Minibinder designs against a Eurotiales SGNH hydrolase-type esterase domain

The starting design is an 81-residue minibinder that meets its target, an SGNH hydrolase-type esterase domain-containing protein from Eurotiales, with a helix and a small sheet. None of these binders has been made or assayed, so every structure and binding effect is a prediction.

Target sequence: MLDNEVEAQPGHTIDQVKAAAQNSIHYRPNLVLINAGTNDCRRQIDIPHAGDRMRSLIEMLLNAEGMERTTIILSTLIPSTEFSTALHRPEVNDQYRTLVRQMQREGVHIVLADMDPDVPSNASNQLSFPGDYTTHGVTDDTHPNEQGYRKMAHVWHKAVIDVSDRGFLQ

Starting design: QKTSAQKLEELYDNIQRLIKEALADDPDNDAILFFVKARRLPPDDDASEEDVGKSPFLITIRSVESGIELSVKVYLKAAKQ

Here is the predicted structure of the unmutated complex.
């Protein structure tokens, strides 16, 4: 068994998340929440086209039978102190903000869940270092603790309210 | 009857627990993909004051990669029919 020498990263890049979504598409959700792209930043996978890969994922969902009116909540990438992620996260997040605006103009039921601490509307729920990434005195550079995940849940909930206010839920 | 604040605390605790459980099987996993069925429920009398005029929804959240699910009832504005 060479699994420890052959690192196929299971289900974490944008394209791997797309594959996982396709494999489960028979679930037929009417709302999809997506946070993907941190691993693309860490691995430096074609950063200028991350938004194009995310669009491709979203289009696959919307082209599935019966899902053309599915609502999408696209999250921006959360803060990280891992070097490649910190370097590329702003560009990917800008691509996602642009993508959401573009798809809204096309009539897609889509909203942004902005986890970026520089967004004023999220000031009270912003993820921050080190407190939201520290568990028992050990600080993770990428994965929040339970307190941090709870802040993410608040942002998701505000996005669901936004979806509701726009009339996307039937 | 639970207050609206208590219902929100339960929602957030459930969602953060789902996130934690979804990521625990692969500590290098930093992606989240939730498939959700938001199903409008028949009107009920359980709404708190601040939710008057909203529709009850059953929100079932499934983490695609882990297969773990949770369900919660919330009151949201519904599209006009």
């Amino acid at each position: 068994m060479l699994d420890n020498e052959v690192e196929a990263q299971p289900g974490h890049t944008i394209d791997q998340v797309k594959a996982a979504a396709q494999n489960s598409i028979h679930y037929r959700p009417n709302l999809v929440l997506i946070n993907a792209g941190t691993n693309d930043c860490r691995r430096q996978i074609d950063i200028p086209h991350a938004g194009d890969r995310m669009r491709s994922l979203i289009e696959m969902l919307l082209n599935a039978e019966g899902m053309e009116r599915t609502t999408i909540i696209l999250s921006t990438l959360i803060p990280s102190t891992e070097f490649s992620t910190a370097l590329h996260r702003p560009e990917v997040n800008d691509q996602y903000r642009t993508l959401v605006r573009q798809m809204q103009r096309e009539g897609v039921h889509i909203v942004l869940a902005d986890m970026d601490p520089d967004v004023p509307s999220n000031a009270s729920n912003q993820l921050s270092f080190p407190g939201d990434y520290t568990t028992h005195g050990v600080t993770d550079d990428t994965h929040p603790n339970e307190q941090g995940y709870r802040k993410m849940a608040h942002v998701w909930h505000k996005a669901v309210i936004d979806v509701s206010d726009r009339g996307f839920l039937q | 009857q639970k207050t609206s604040a208590q219902k929100l605390e339960e929602l957030y605790d459930n969602i953060q627990r789902l996130i934690k459980e979804a990521l625990a099987d692969d500590p290098d996993n930093d992606a989240i993909l939730f498939f959700v069925k938001a199903r409008r429920l028949p009107p009920d009398d359980d709404a708190s004051e601040e939710d008057v005029g909203k529709s009850p929804f059953l929100i079932t959240i499934r983490s695609v990669e882990s297969g773990i699910e949770l369900s919660v009832k919330v009151y949201l504005k519904a599209a006009k029919q």

The binder's first helix lies along the target helix running from Glu146 to His157. Its first strand pairs, backbone to backbone, with target residues Asn30 to Asn35, and its tail reaches target Leu169. Each design applies swaps to the parent, the best design so far, initially this one.

Design 1. Q16Y/K20Y/V36W replaces Gln16, which rests on target Tyr149 and Arg150; Lys20, salt-bridged to target Glu146; and Val36, against target Leu31. The set is predicted to be very harmful. Binder Trp36 reaches more nonpolar surface, but Tyr20 loses steady contact. The lost charge pair or crowding by three aromatics may be responsible.

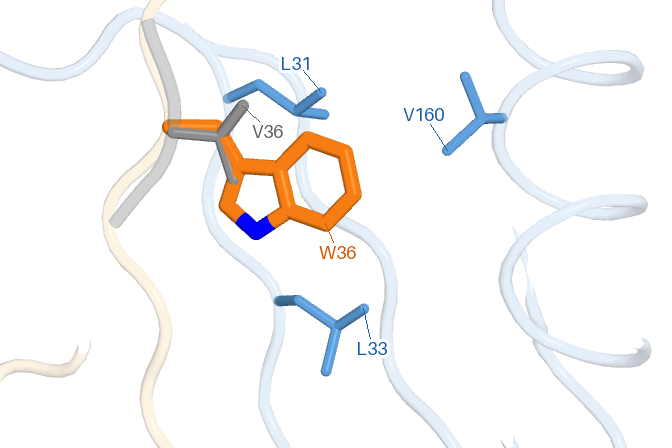
V36W beside target Leu31, Leu33 and Val160, with the old side chain gray, the new one orange and target residues blue. Throughout, dashed lines are the polar contacts of just the one model drawn; the discussion ignores those that don't recur across predictions.

Design 2. E9L/V36I/R40Y changes Glu9, salt-bridged to target Arg150; Val36, on target Leu31; and Arg40, on target Gln170. This combination is predicted to be helpful and becomes the parent. Binder Ile36 and Tyr40 keep their predecessors' partners, Leu9 has no steady contact, and Ile15 now meets target His157. The helix may settle better, though the contacts offer no clear explanation.

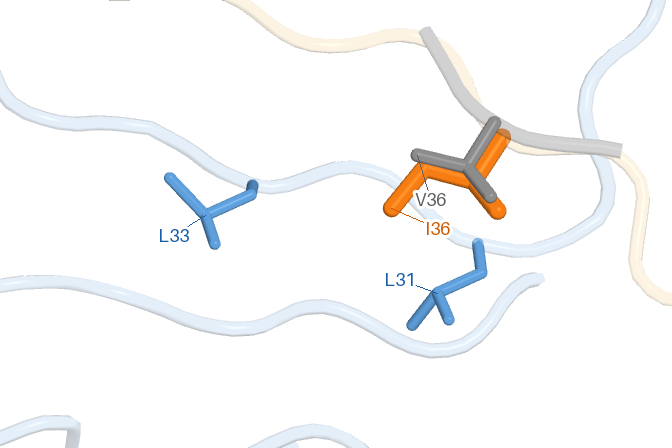
V36I with target Leu31 and Leu33.

Design 3. L33Y/F35D/K37R alters one face of the binder's first strand. Leu33 touches target Val17 and Ala21, Phe35 sits among target Ala21, Ile25, Val32 and Leu61, and Lys37 hydrogen-bonds to the backbone of target Tyr27. The swaps are predicted to be severely harmful, and the binder cannot be placed reliably. Putting a charged aspartate in a largely nonpolar pocket is the likeliest cause, though it is not isolated.

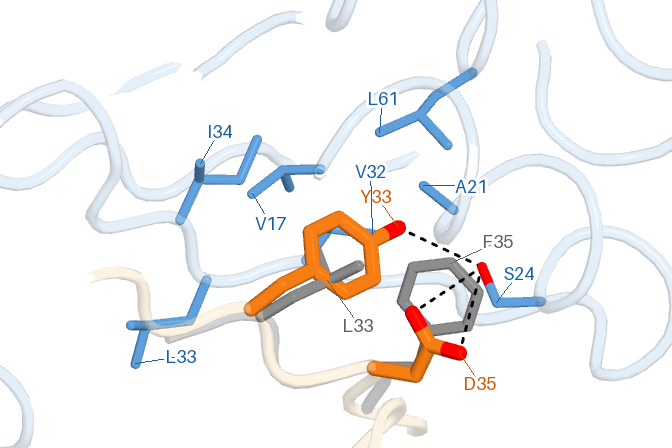
L33Y/F35D with target Val17, Ala21, Ser24, Val32 and Leu61.

Design 4. In Y12M/Q16F/I32T, the outgoing Tyr12 spans target Arg150 to His157, Gln16 hydrogen-bonds to target Glu146, and Ile32 touches target Trp156. Together the swaps are predicted to be harmful. Binder Met12 and Phe16 both reach that tryptophan, but their predecessors' hydrogen bonds go, and Thr32 keeps only its backbone pairing. The new packing apparently does not repay those losses.

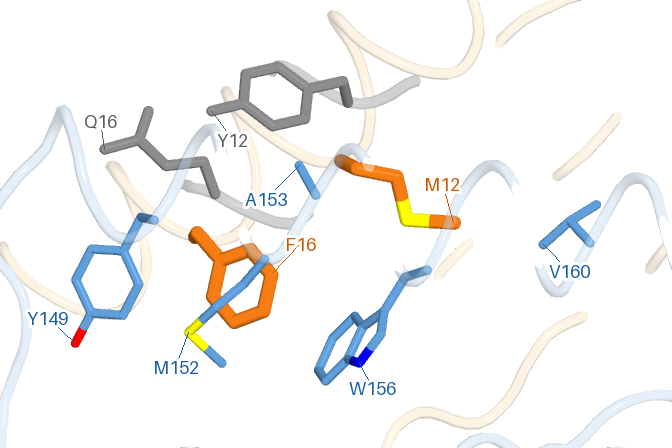
Q16F/Y12M with target Tyr149, Met152, Ala153 and Trp156, the old binder laid onto the new pose.

Design 5. F34Y/K37N replaces Phe34, which lies on target Leu33 and Trp156, and Lys37, which lies on target Tyr27. The pair is predicted to be highly harmful. Binder Tyr34 loses the tryptophan, and Asn37 only grazes the target. A hydroxyl may be unwelcome on this nonpolar patch, and asparagine seems too short to preserve lysine's hydrogen bond.

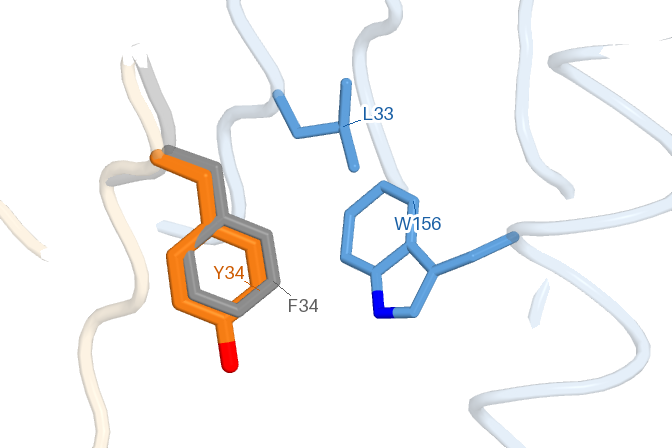
F34Y with target Leu33 and Trp156.

Design 6. K20H/D28S/L76Y removes Lys20's salt bridge to target Glu146, along with Asp28 at target Pro10 and Leu76 at target Ser164. The result is predicted to be very harmful. The pose shifts: binder His20 meets target Arg150, Ser28 hardly makes contact, and Tyr76 has no steady partner. Loosening three separate sites may let the binder slip.

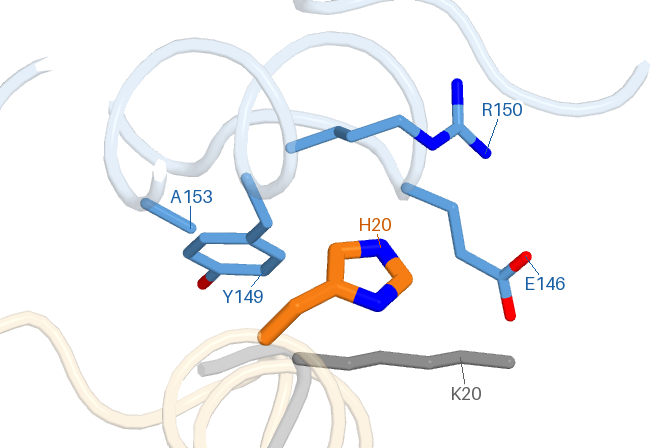
K20H with target Glu146, Tyr149, Arg150 and Ala153, the old binder laid onto the new pose.

Design 7. Y12L/Y40R exchanges Tyr12, hydrogen-bonded to the backbone of target Arg150, and restores arginine where Tyr40 touches target Gln170. These swaps are predicted to be helpful, making this the new parent. Binder Leu12 nestles against target Ala153, Trp156 and His157, Leu8 gains target Val160, and Arg40 hydrogen-bonds to the backbone of target Gln170. A compact, branched side chain may seat the helix better, though either swap could contribute.

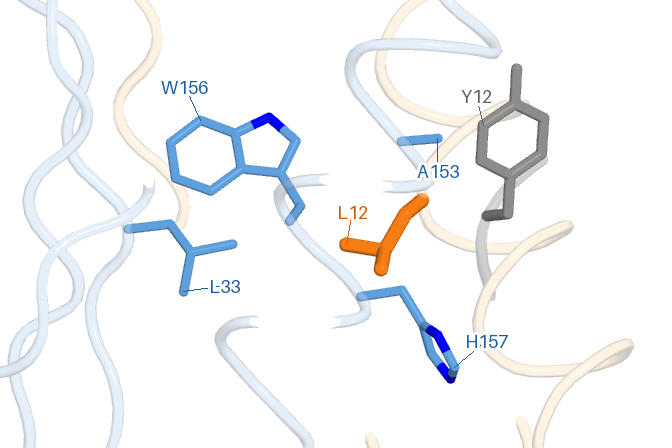
Y12L with target Leu33, Ala153, Trp156 and His157, the old binder laid onto the new pose.

Design 8. I36V/K77R concerns Ile36, now on target Leu31 and Leu33, and Lys77, salt-bridged to target Asp165. Both together are predicted to be harmless, with no gain, so the parent stays. Binder Val36 keeps the strand pairing while losing target Leu33, and Arg77 keeps the salt bridge. Similar chemistry seems sufficient at both sites.

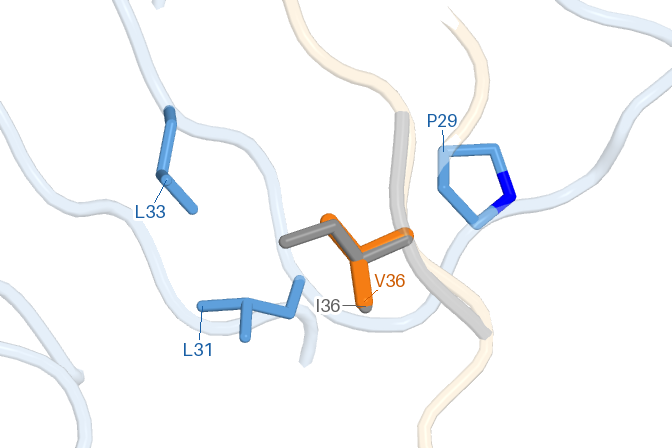
I36V with target Pro29, Leu31 and Leu33.

Design 9. R17Q/D30G replaces Arg17, beside target Glu146, and Asp30, which touches target Thr38 and His143 and hydrogen-bonds to target Asn39. The change is predicted to be harmless and is not kept. Binder Gln17 bonds to the glutamate's backbone, while Gly30 gives up nearly all contact. The aspartate may be dispensable, unless the glutamine compensates.

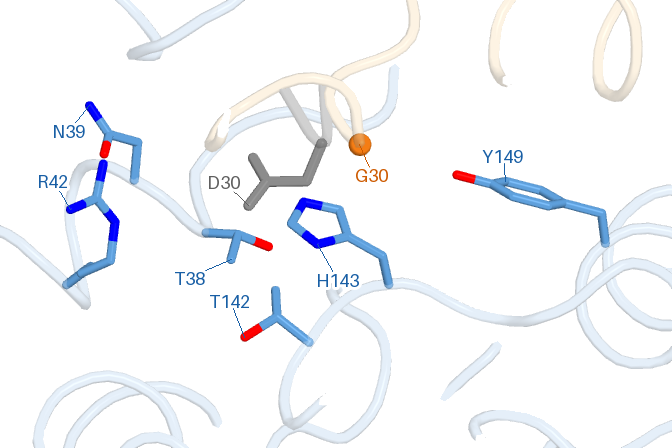
D30G with target Thr38, Asn39, Arg42 and His143.

Design 10. A5H/A38H enlarges Ala5, which brushes target His157, and Ala38, whose backbone bonds to target Asn30. The pair is predicted to be strongly harmful. Binder His5 finds no steady partner, while His38 adds contacts with target Asn30, Leu169 and Gln170. Binder Leu8 and Leu9 lose packing, so the extra bulk may disturb the overall fit.

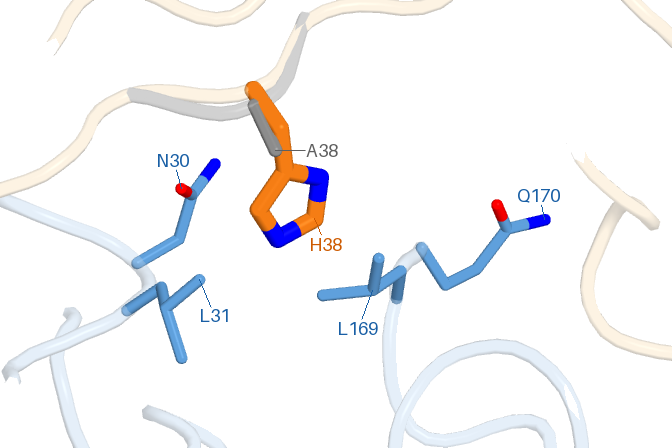
A38H with target Asn30, Leu31, Leu169 and Gln170.

Design 11. A5L/R17T/I32F changes Ala5 near target His157, Arg17 on target Glu146, and Ile32 on target Asn35 and Trp156. Collectively they are predicted to be harmful. Binder Leu5 gains target Ile161, Thr17 loses contact, and Phe32 trades the tryptophan for target Tyr149 and Met152. As with threonine earlier, position 32 leaves target Trp156, a possible shared cost.

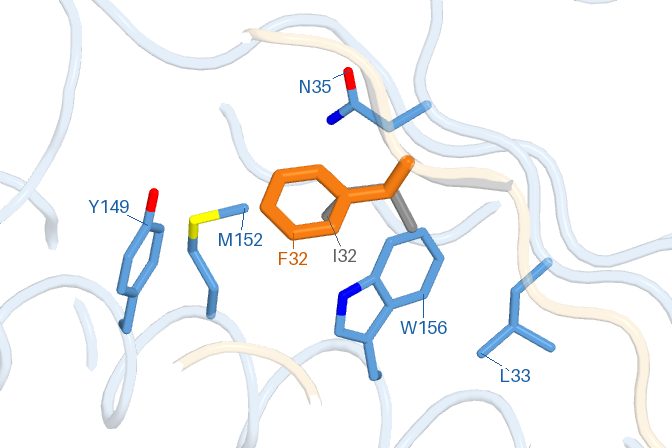
I32F with target Asn35, Tyr149, Met152 and Trp156.

Design 12. D13W/Q16M/L76V replaces Asp13 on target Arg150; Gln16, now hydrogen-bonded to target Trp156 and the backbone of target Tyr149; and Leu76 on target Leu169. This set is predicted to be harmful. Binder Trp13 gains no new partner, Met16 packs without either hydrogen bond, and Val76 falls out of contact. The lost amide and the shorter reach are both plausible causes.

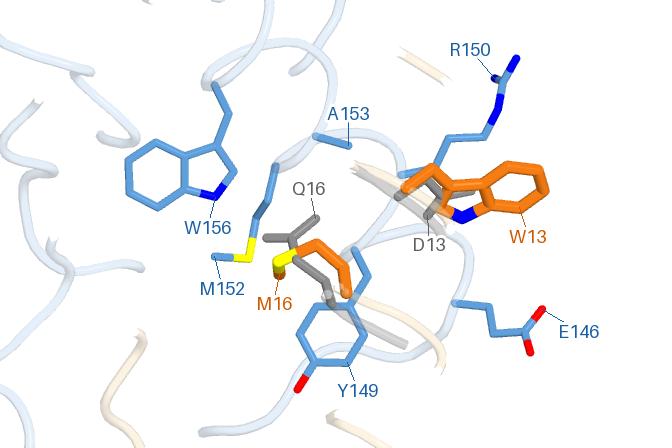
Q16M/D13W with target Tyr149, Arg150, Met152 and Trp156.

Design 13. R17K/R62F/A78V alters Arg17 at target Glu146, Arg62 at target Tyr27, and Ala78, just grazing target Leu169. The outcome is predicted to be harmful. Binder Lys17 forms a salt bridge with the glutamate but approaches positively charged target Arg150, while Phe62 and Val78 add nothing new. Binder Ala79 loses its backbone pairing with target Leu169, so repulsion or a loosened tail could be the reason.

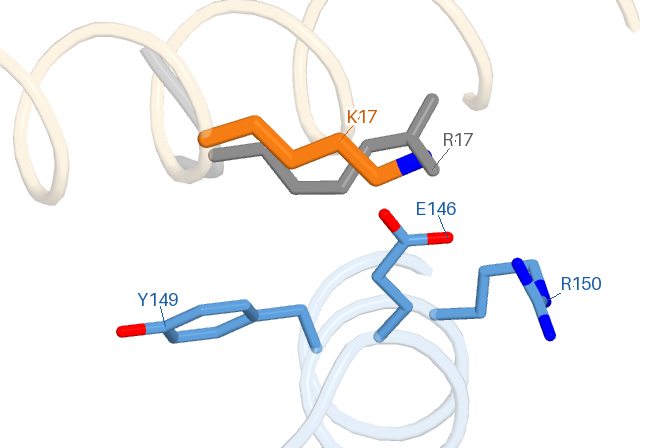
R17K with target Glu146, Tyr149 and Arg150.

Design 14. D26N/E69Q neutralizes Asp26, on the fringe of target Pro10 and His12, and Glu69, hydrogen-bonded to target Tyr27. The swaps are predicted to be harmless, leaving the parent in place. Neither amide makes much contact, and the binder helix exchanges some contacts for others. Both charges appear peripheral.

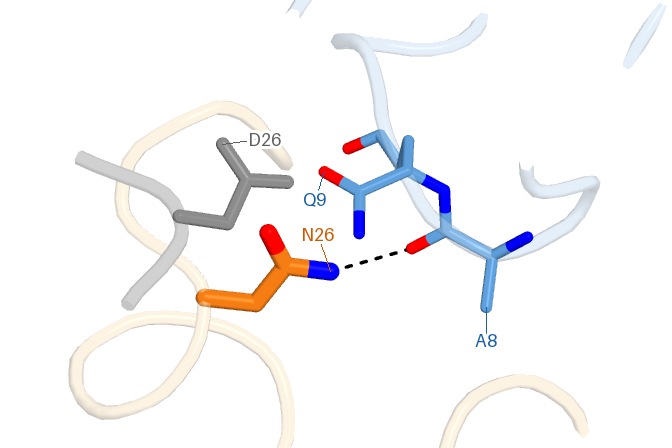
D26N with target Ala8 and Gln9, the old binder laid onto the new pose.

Design 15. E69V/A78R revisits Glu69 at target Tyr27 and Ala78 near target Leu169. Here the pair is predicted to be harmful. Neither new residue holds a contact, and binder Phe57 and Leu76 both leave target Leu169. Since losing the Glu69 hydrogen bond was tolerated before, disturbance around the binder's tail is the likelier explanation.

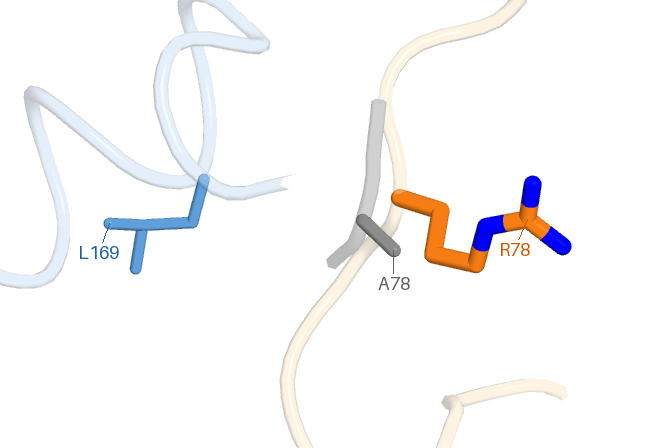
A78R with target Leu169.

Design 16. N29T/A38V/V64W changes Asn29 and Ala38, whose backbones bond to target His143 and Asn30 respectively, and Val64 on target Ala20. The combination is predicted to be very harmful. Both backbone bonds survive, but binder Trp64 merely brushes target Ser24, and Gln16 loses both its hydrogen bonds. Added bulk may shift the fit, although the contacts single out no swap.

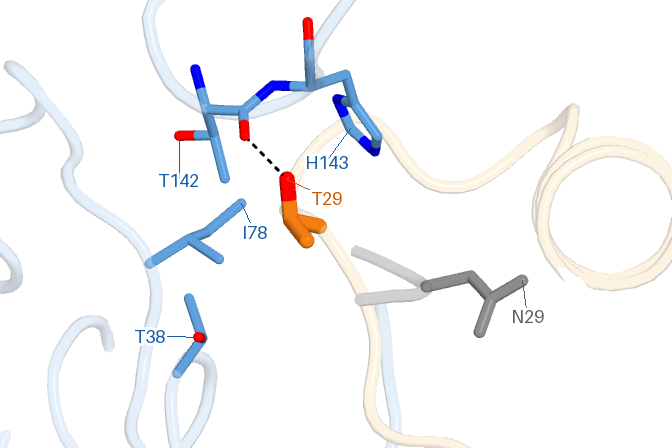
N29T with target Thr38, Thr142 and His143, the old binder laid onto the new pose.

Design 17. I32Y/F34I/K37L replaces Ile32 on target Asn35 and Trp156, Phe34 on target Leu33, and Lys37, bonded to target Tyr27. These swaps are predicted to be severely harmful. Binder Tyr32 keeps the tryptophan and, with Ile34, picks up target residues Val6 to Ala8. However, binder Leu37 loses the hydrogen bond and Phe35 leaves target Ala21, suggesting a strand that seats less well.

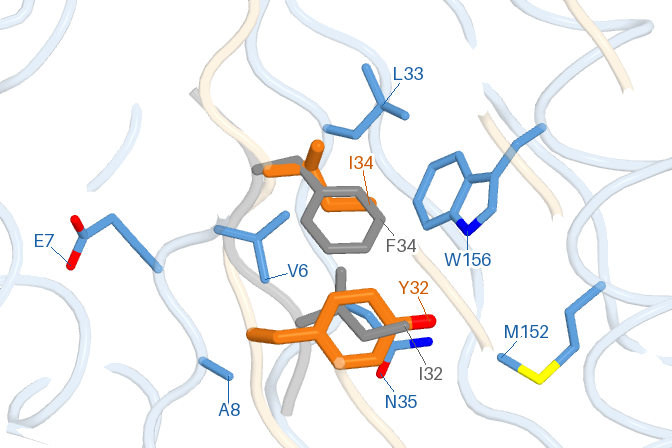
I32Y/F34I with target Val6, Ala8, Leu33, Asn35 and Trp156.

Design 7 is the best overall and is predicted to be a large improvement on the start, with a confidently modelled interface. It carries E9L/Y12L/V36I, position 40 having returned to arginine.

Final design: QKTSAQKLLELLDNIQRLIKEALADDPDNDAILFFIKARRLPPDDDASEEDVGKSPFLITIRSVESGIELSVKVYLKAAKQ

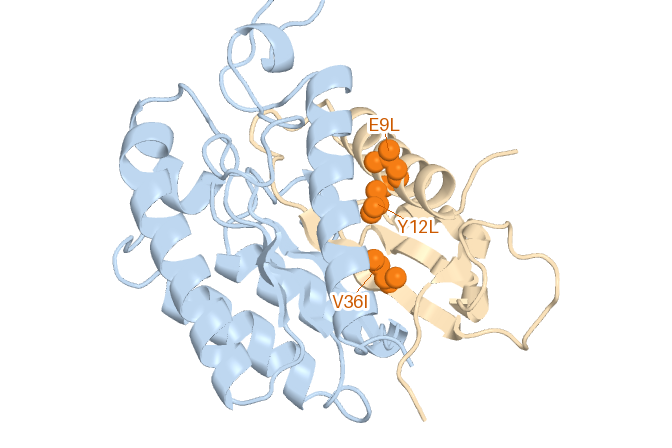
The final complex, target pale blue and binder pale orange, with side chains that differ from the start as orange spheres.

The predictions favor a binder strand paired with target Asn30 to Asn35, though grouped swaps make each positional preference an inference. On that strand, they favor Ile32 beside target Trp156, Leu33 and Phe34 on nonpolar surface, Phe35 in the pocket around target Val32 and Leu61, isoleucine or valine at 36, Lys37 reaching target Tyr27, and a small Ala38.

On the binder helix, they favor leucines at 8, 9 and 12 against the target face from Ala153 to Val160, a hydrogen-bonding Gln16, and Lys20 by target Tyr149. At the tail, they favor Leu76 and Ala79 against target Leu169, and lysine or arginine at 77 for target Asp165. Binder positions 26, 30 and 69 look more forgiving.

The predictions disfavor charge at binder position 35, nonpolar or aromatic replacements for Gln16, and extra bulk at 5, 38 or 78. Added contacts alone are a poor guide here, since several designs gain them and are still predicted to bind less well.